Designing a nanobody against YbgF

A lone tyrosine is the only aromatic residue in the patch we are considering on YbgF, a protein of the bacterial Tol-Pal system. Around it lies a mostly helical surface where leucines and alanines mix with glutamates, lysines and arginines.

Here is the target: MMQKASYAEATAAFSDFLQRNPNDSLADNARYWLGESYYARSDYPRAAETFLDAYEKNKTGPKAPDTLLKLGMALGKLDKKKEACASFRELSRSFPNATAQIKDKAAQESQRIGCS

And here is the starting nanobody: EVQLQASGGGLVQAGGSLRLSCAASRSILFIRRTGWYRQAPGKQRELVASIDSDGTLKYPDSVKGRFAISRDNAENTVYLQMNSLKPEDTAVYYCNTRDPLGKSFWGQGTQVTVSS

Predicted complex (target, then binder):
């Protein structure tokens, strides 16, 4: 309850910022955290849509590996196994120097959903 | 949001070849299903080739062995190589991409005319 209310406030703040500032230098970070706030609220369809849009708008930004990880996780929650696995593969392919924490989590999630 | 530009159509003799291109306005191809469809006058639009996020290819029997779909993620482009063309292949060809959430985007068609 309290945690969900906090994420609802975060959702509103990030959404408002992006509506007013879609091309700001901080917009990529805001898109990531908007997706995270949807994910935390178990709104996996909006989380996946937000993370996909975030990655497609900036494939090379500092949040791109985090975004692919969370996109795969959100798609896994939606039982979109092929697409979740594709996101984890793109993470490995495009970001071989991602942090160990991100790479380990992607491998764990890949194993959990049965990616080959 | 995603814009698709189809090109490469034209007039060709039976037995000839054409290569169609579908350029996407954003990097969309690693996670989306992309396909080529065609519609002849008075007929329903039909699938002629698709490539899924995991690389799985599908072709109807009418074009199998003659048509080949491929994609180039770096160029955000999907191709349809059409060989051994027949007058029955005369149609407007459309490209389509579908995201994991079921949202579809269509390109403008390109005319292919195969003369005997």
């Amino acid at each position: 309850m309290m945690q969900k209310a906090s994420y609802a406030e975060a959702t509103a703040a990030f959404s408002d910022f992006l509506q007013r500032n879609p091309n700001d230098s901080l917009a990529d970070n805001a898109r990531y955290w908007l997706g995270e706030s949807y994910y935390a609220r178990s709104d996996y369809p909006r989380a996946a849509e937000t993370f996909l849009d975030a990655y497609e708008k900036n494939k090379t930004g500092p949040k791109a590996p985090d975004t692919l990880l969370k996109l795969g996780m959100a798609l896994g929650k939606l039982d979109k196994k092929k697409e979740a696995c594709a996101s984890f593969r793109e993470l490995s392919r495009s970001f071989p120097n991602a942090t160990a924490q991100i790479k380990d989590k992607a491998a764990q999630e890949s194993q959990r959903i049965g990616c080959s | 949001e995603v814009q698709l530009q189809a090109s490469g159509g034209g007039l060709v003799q039976a037995g000839g070849s054409l290569r169609l291109s579908c350029a996407a306005s954003r990097s969309i191809l690693f996670i989306r299903r992309t396909g080529w469809y065609r519609q002849a006058p008075g007929k329903q639009r039909e699938l002629v080739a698709s490539i899924d996020s995991d690389g799985t290819l599908k072709y109807p029997d009418s074009v199998k062995g003659r048509f080949a779909i491929s994609r180039d993620n770096a160029e955000n482009t999907v191709y349809l190589q059409m060989n051994s063309l027949k007058p029955e292949d005369t149609a407007v060809y459309y490209c389509n991409t579908r995201d994991p959430l079921g949202k579809s985007f269509w390109g403008q068609g390109t005319q292919v005319t195969v003369s005997s």

Every structure and verdict on binding here is computed; none has been measured. Numbering is sequential along each chain, rather than by an antibody scheme.

At the start, F30 in the binder's CDR1 loop rests against that tyrosine, Y55, while I31, and P100 in CDR3, cover target leucines. Binder residues R26, R32, D52 and D54 form salt bridges. Each trial alters the parent sequence, our best candidate up to that point, and its substitutions carry forward only if they improve on it.

Trial 1. We begin with D54M, D99N and L101Y, and the modelled interaction gets much weaker. In the parent, D54 in CDR2 pairs with target K82, while in CDR3, D99 grazes target L52 and L101 leans on E49. Methionine cannot keep that salt bridge, which may matter, but the variant has no reliable placement to inspect.

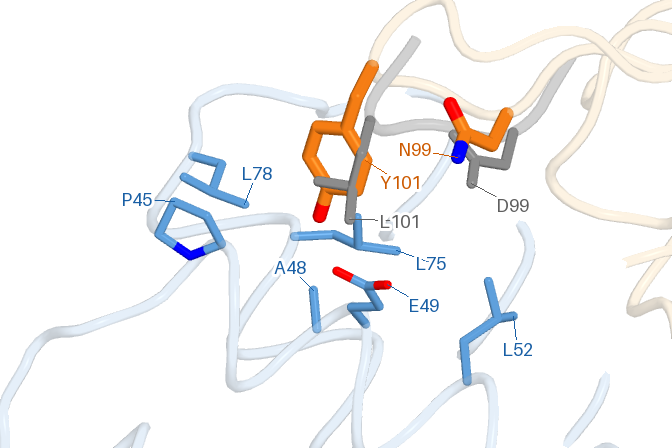
L101Y and D99N near target E49, L52 and L75, with old side chains in gray, new ones in orange and target residues in blue. Dashes in these pictures mark polar contacts in a single prediction; some don't hold up in repeat predictions, and the text doesn't count them.

Trial 2. L29I and R32E, both in CDR1, greatly weaken the modelled interaction. L29 has no lasting contact, but R32 forms a salt bridge with target E56. The complex becomes uncertain, plausibly because a glutamate here would repel its former partner.

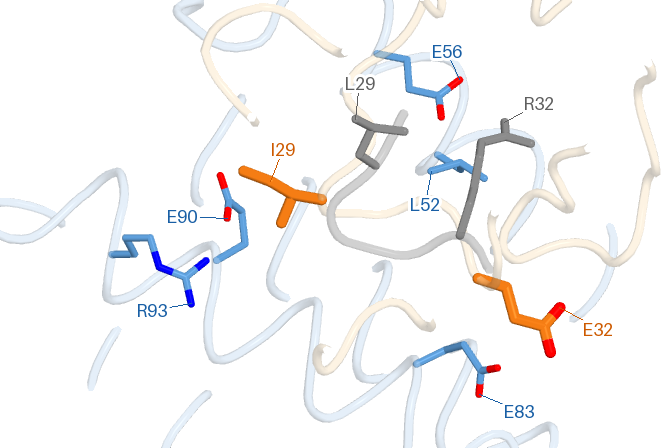
R32E and L29I, overlaid on the parent's pose, with target L52, E56 and E90.

Trial 3. With S27G, D54W and L101R, the modelled interaction is far weaker. Glycine removes the hydroxyl of S27, a residue hydrogen-bonded to target K59. Tryptophan removes a charge facing K82, and arginine replaces the leucine against E49. No dependable pose emerges, and we cannot separate the three effects.

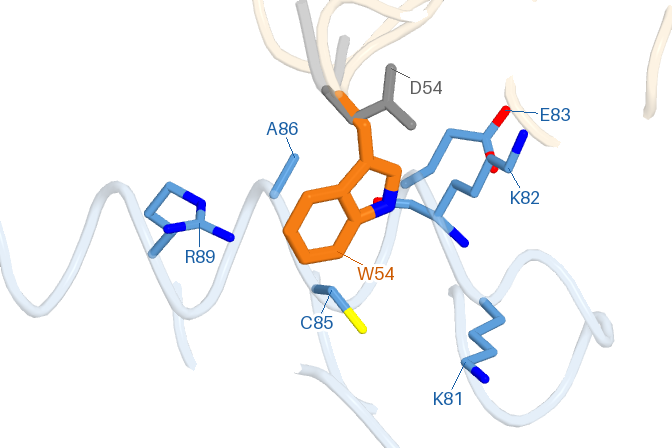
D54W beside target K82, E83 and R89.

Trial 4. Next come K58N and P100F, and the modelled interaction weakens. Binder position 58, in CDR2, makes no steady contact either way. Phenylalanine at 100 keeps target L75 and reaches A48 and L78, but gives up E83. Binder D99 now sits near the like-charged E49, and F30 loses target L68, so the larger ring may be disturbing the fit.

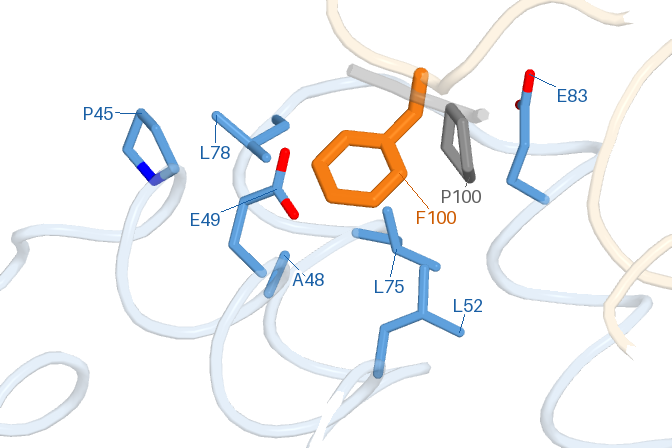
P100F among target A48, L75, L78 and E83.

Trial 5. I28L and R32G also give a weaker modelled interaction. Leucine at 28 settles against target L52, where isoleucine only brushed E56, and binder S27 gains a backbone hydrogen bond to E56. Glycine, however, abandons the E56 salt bridge, and binder I31 slips off L71 and E83. The losses apparently outweigh the gains.

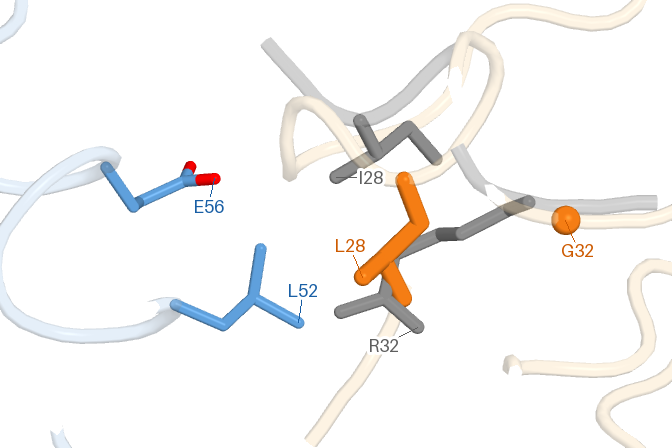
I28L and R32G with target L52 and E56.

Trial 6. For I31R with L101F, the modelled interaction falls off sharply. I31 lies against target L71, L75 and E83, and a long, charged arginine may suit that partly greasy spot poorly. Phenylalanine also adds bulk beside E49. With no trustworthy pose, either could be responsible.

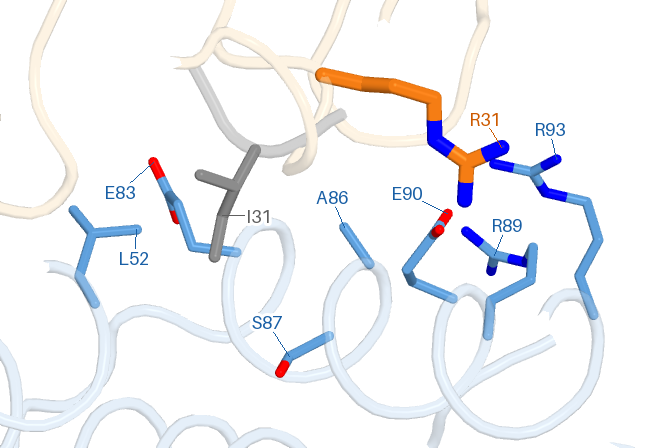
I31R with target E83, A86, S87 and E90.

Trial 7. R26F and D54E leave the modelled interaction much weaker. Phenylalanine erases the salt bridge from binder R26 to target D53, though it also removes a positive charge near K57. Glutamate keeps the charge facing K82 but holds it farther out. The prediction settles on no clear arrangement.

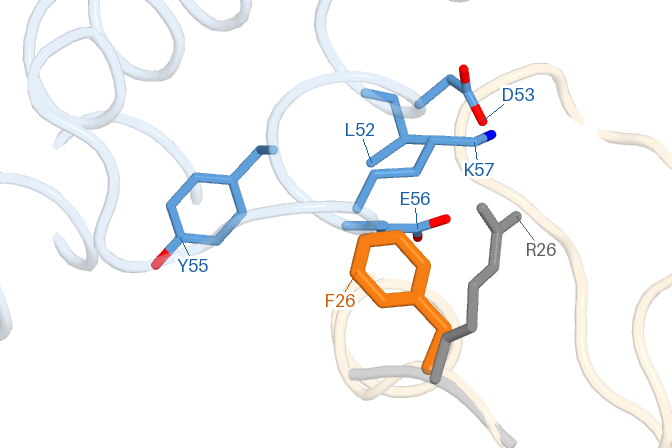
R26F, overlaid on the parent's pose, near target D53 and K57.

Trial 8. Now take F30I and I31G: the modelled interaction weakens greatly. Isoleucine at 30 keeps target Y55 and E90 and trades L68 for S87. Glycine at 31 loses L71 and L75 and only skims E83 and A86. Binder P100 picks up target L52, but that probably cannot replace the lost hydrophobic bulk.

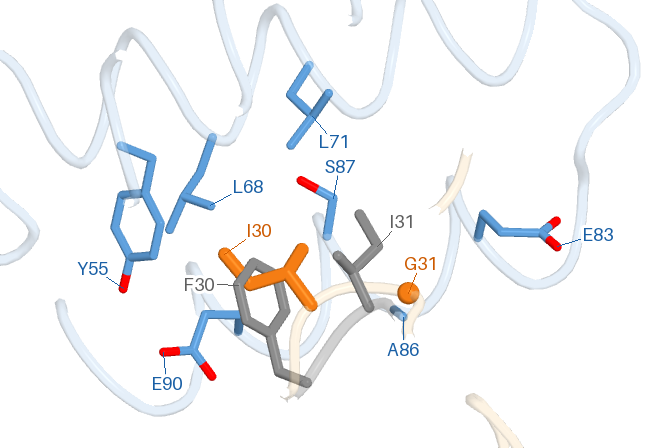
F30I and I31G with target Y55, L71, E83 and E90.

Trial 9. S53R and D99R make the modelled interaction far weaker. Binder S53, in CDR2, lightly touches target K82, E83, A86 and R89, so an arginine there could meet repulsion from the two basic residues. D99R reverses a charge beside target L52. Both explanations are tentative, since the variant cannot be placed reliably.

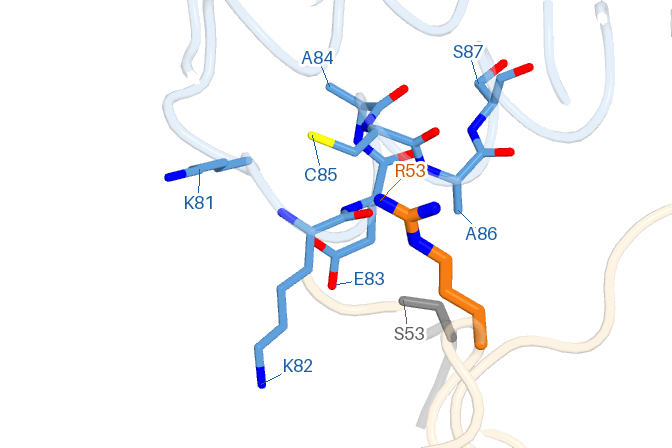
S53R, overlaid on the parent's pose, near target K82, E83 and A86.

Trial 10. R26K and I31E yield a much weaker modelled interaction. Lysine preserves the charge facing target D53, whereas glutamate brings an acid next to the leucines and E83. There is no firm pose, but both charges at binder position 31 have now accompanied large losses, suggesting a preference for a nonpolar side chain.

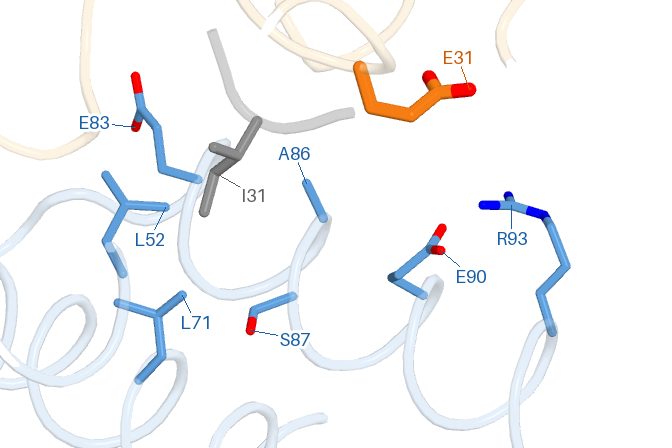
I31E, overlaid on the parent's pose, near target L71, E83 and E90.

Trial 11. With S27V and F30N, the modelled interaction gets stronger, and this becomes the parent sequence. Valine gives up target K59 and rests on E56. Asparagine replaces the ring's contacts with Y55, L68 and E90 by a hydrogen bond to E90, a natural partner for an amide. Binder I28 gains a backbone hydrogen bond to E56, and binder E1 pairs with K57, though near the like-charged D53. Binder I31 leaves L71 and E83, and binder D52 escapes the repulsion of E83. The gain may come from this wider resettling, and neither substitution can claim it alone.

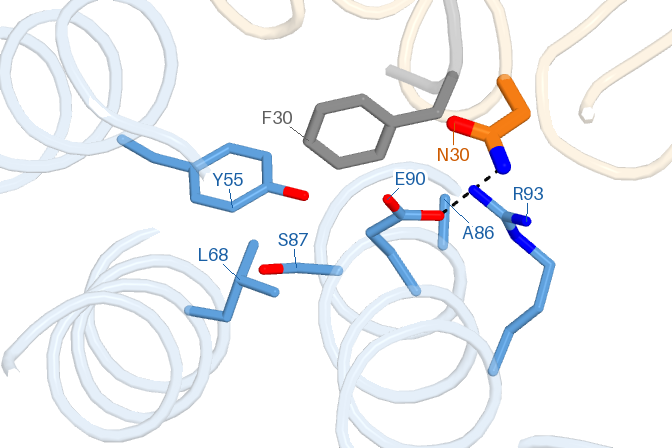
F30N with target Y55, L68 and E90.

Trial 12. D54N and P100S weaken the modelled interaction dramatically. Asparagine keeps roughly the shape of the aspartate without its charge. Serine removes the proline ring that now touches target L52, L75 and E83. The pose becomes doubtful, perhaps because CDR3 loses both stiffness and nonpolar surface.

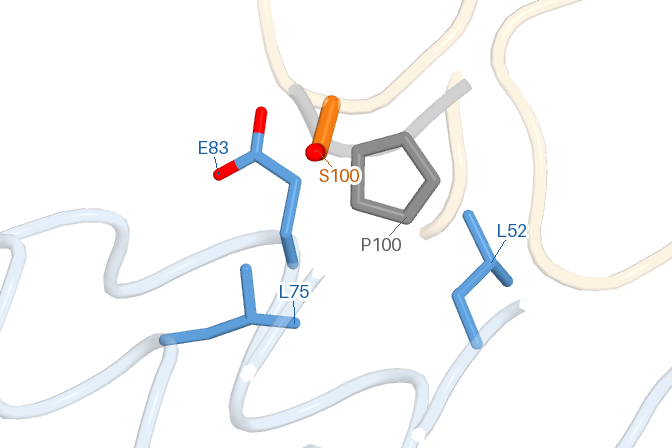
P100S, overlaid on the parent's pose, with target L52, L75 and E83.

Trial 13. I28N, R32H and S53Y strengthen the modelled interaction, and all three carry forward. Asparagine at 28 keeps the backbone bond to target E56 and adds hydrogen bonds to Y55 and E90. Histidine exchanges the E56 salt bridge for a hydrogen bond, so arginine is evidently dispensable here. Tyrosine keeps the backbone bond to R89 and lays its ring against K82 and E83. Elsewhere in the binder, N30 nestles against E90, I31 gains Y55 and loses A86, L101 reaches L52, and E1 leaves K57 and D53. The richer hydrogen bonding is a plausible cause, but the credit is shared.

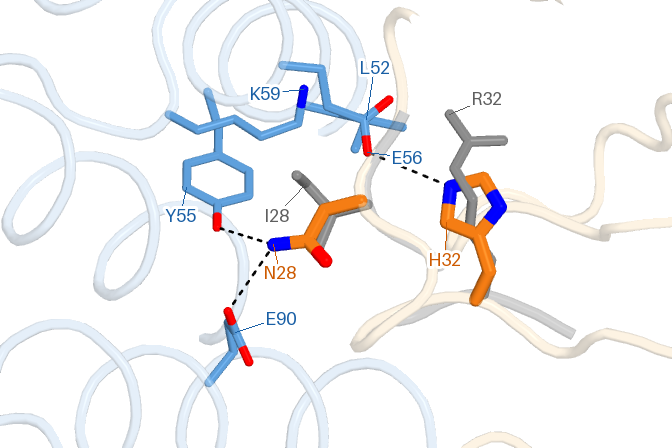
I28N and R32H with target Y55, E56 and E90.

Trial 14. Under N30W and P100R, the modelled interaction becomes far weaker. Tryptophan replaces the small amide bonded to target E90, and arginine puts a charge where proline meets L52 and L75. Crowding at either spot could explain why no convincing complex appears.

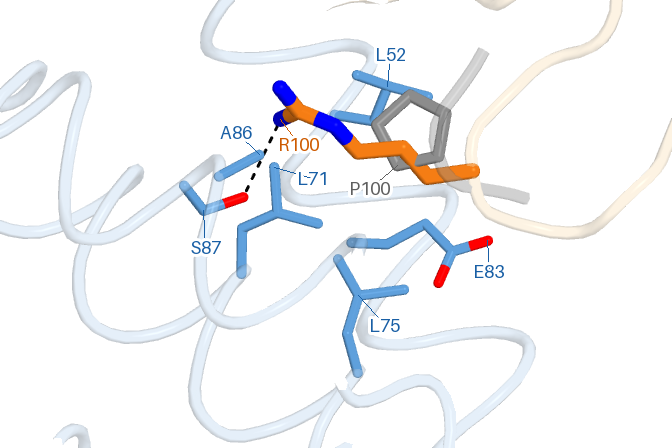
P100R among target L52, L75 and E83.

Trial 15. The modelled interaction is much weaker with N28Y, I31Y and P100V. Binder N28 and I31 both contact target Y55 and E90, and two added rings may not fit there. Valine remains nonpolar but lacks proline's backbone constraint. The placement is too uncertain to tell these apart.

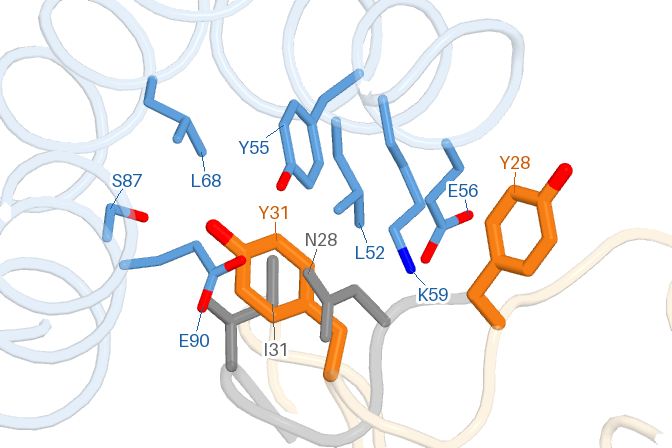
I31Y and N28Y around target Y55, E56 and E90.

Trial 16. R98K and L101I, both in CDR3, make the modelled interaction stronger, giving a new parent sequence. Neither residue at 98 holds a steady contact, and isoleucine at 101 touches target A48, E49 and L52 just as leucine does. The contacts do not explain this gain.

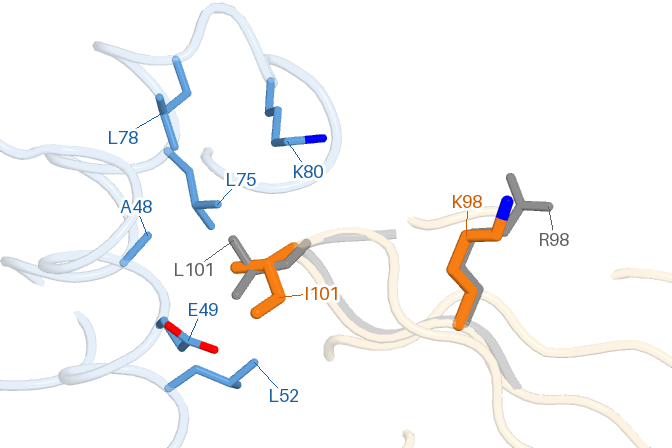
L101I and R98K with target A48, E49 and L52.

Trial 17. Y53W, D99L and I101D produce a far weaker modelled interaction, in a different pose. Tryptophan leaves target K82, E83 and R89 for P45, A48, E49, L75 and L78. Leucine at 99 loses target L52, and aspartate at 101 moves to S15, L18 and Q19. An acid beside E49 may be unwelcome in the original pose, and the new contacts do not compensate.

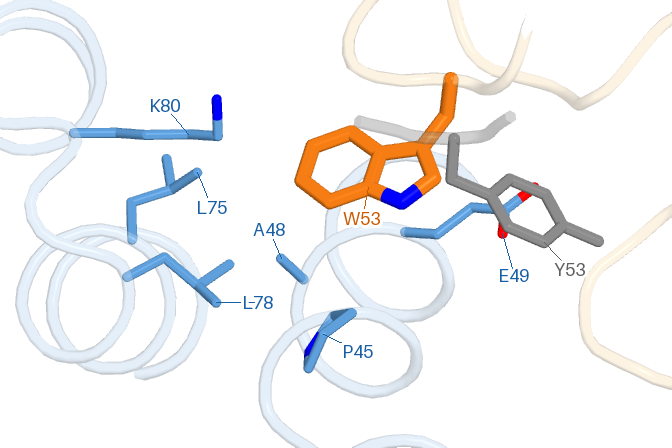
Y53W, with the parent binder overlaid on the new pose, near target A48, E49 and L75.

Trial 18. Pairing D52Q with P100R greatly weakens the modelled interaction. Glutamine removes the charge that binder D52 offers target K82, and arginine again replaces the proline against the leucines. No credible pose results. P100R has now featured in two large losses, though never alone.

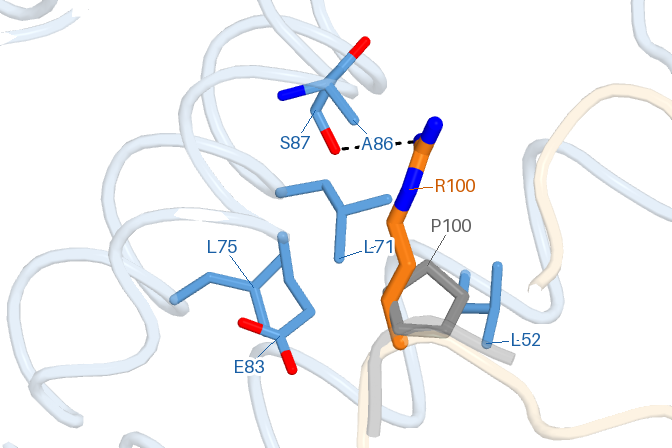
P100R with target L52, L71, L75 and E83.

Trial 19. N28R and D52E give a weaker modelled interaction. Arginine keeps the backbone bond to target E56 but loses the hydrogen bonds to Y55 and E90, and it sits near the positive K59. Binder N30 picks up a bond to Y55. Glutamate at 52 loses K82 despite retaining its charge, which suggests that side-chain length matters too.

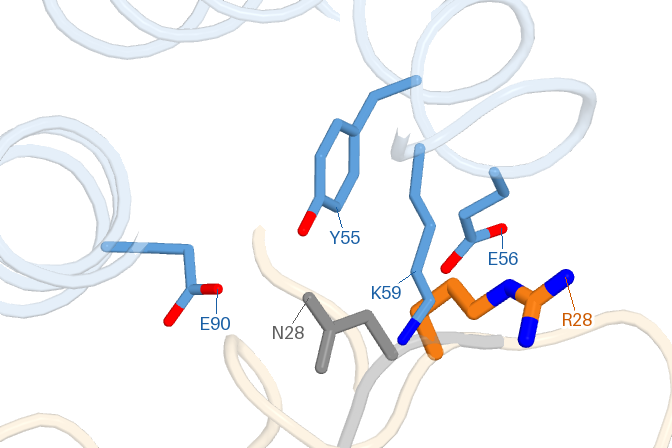
N28R with target Y55, E56, K59 and E90.

The best design overall is therefore the one from trial 16, carrying S27V, I28N, F30N, R32H, S53Y, R98K and L101I. Its modelled interaction is much stronger than the starting nanobody's, and its interface is predicted with confidence.

Its sequence is: EVQLQASGGGLVQAGGSLRLSCAASRVNLNIHRTGWYRQAPGKQRELVASIDYDGTLKYPDSVKGRFAISRDNAENTVYLQMNSLKPEDTAVYYCNTKDPIGKSFWGQGTQVTVSS

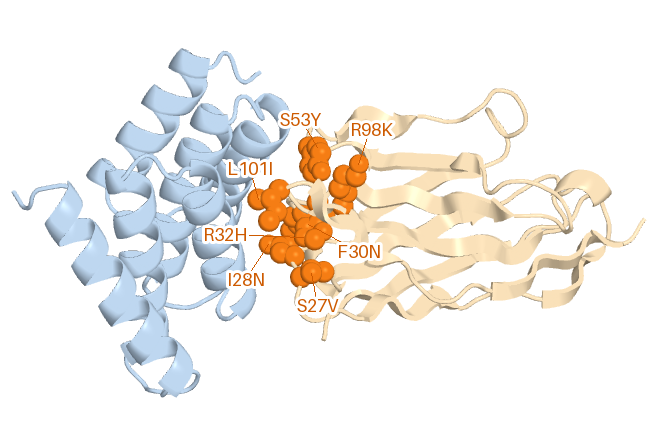
The final complex, with the target in pale blue, the binder in pale orange and the side chains that differ from the start as orange spheres.

So what does this target want? Because substitutions always came in groups, we are reading patterns. Around target Y55, E56 and E90, the predictions favor compact hydrogen-bonding side chains in CDR1: asparagines at binder positions 28 and 30 and histidine at 32, supported by nonpolar V27 and I31. In CDR2 they favor a short acid at 52 to meet target K82, and tyrosine at 53 against K82 and E83, with its backbone bonded to R89. Framework N73 adds a contact with target R93. In CDR3 they favor D99 against target L52, proline at 100 over L52 and L75, and isoleucine at 101 against A48, E49 and L52.

The predictions argue against charge, glycine or a large ring at binder position 31, an acid or glycine at 32, and aromatic or charged residues at 101. Every variant that replaces binder R26, D52, D54, D99 or P100 has a weaker modelled interaction, so these are best kept, even though R26 and D54 make no steady contact in the final model.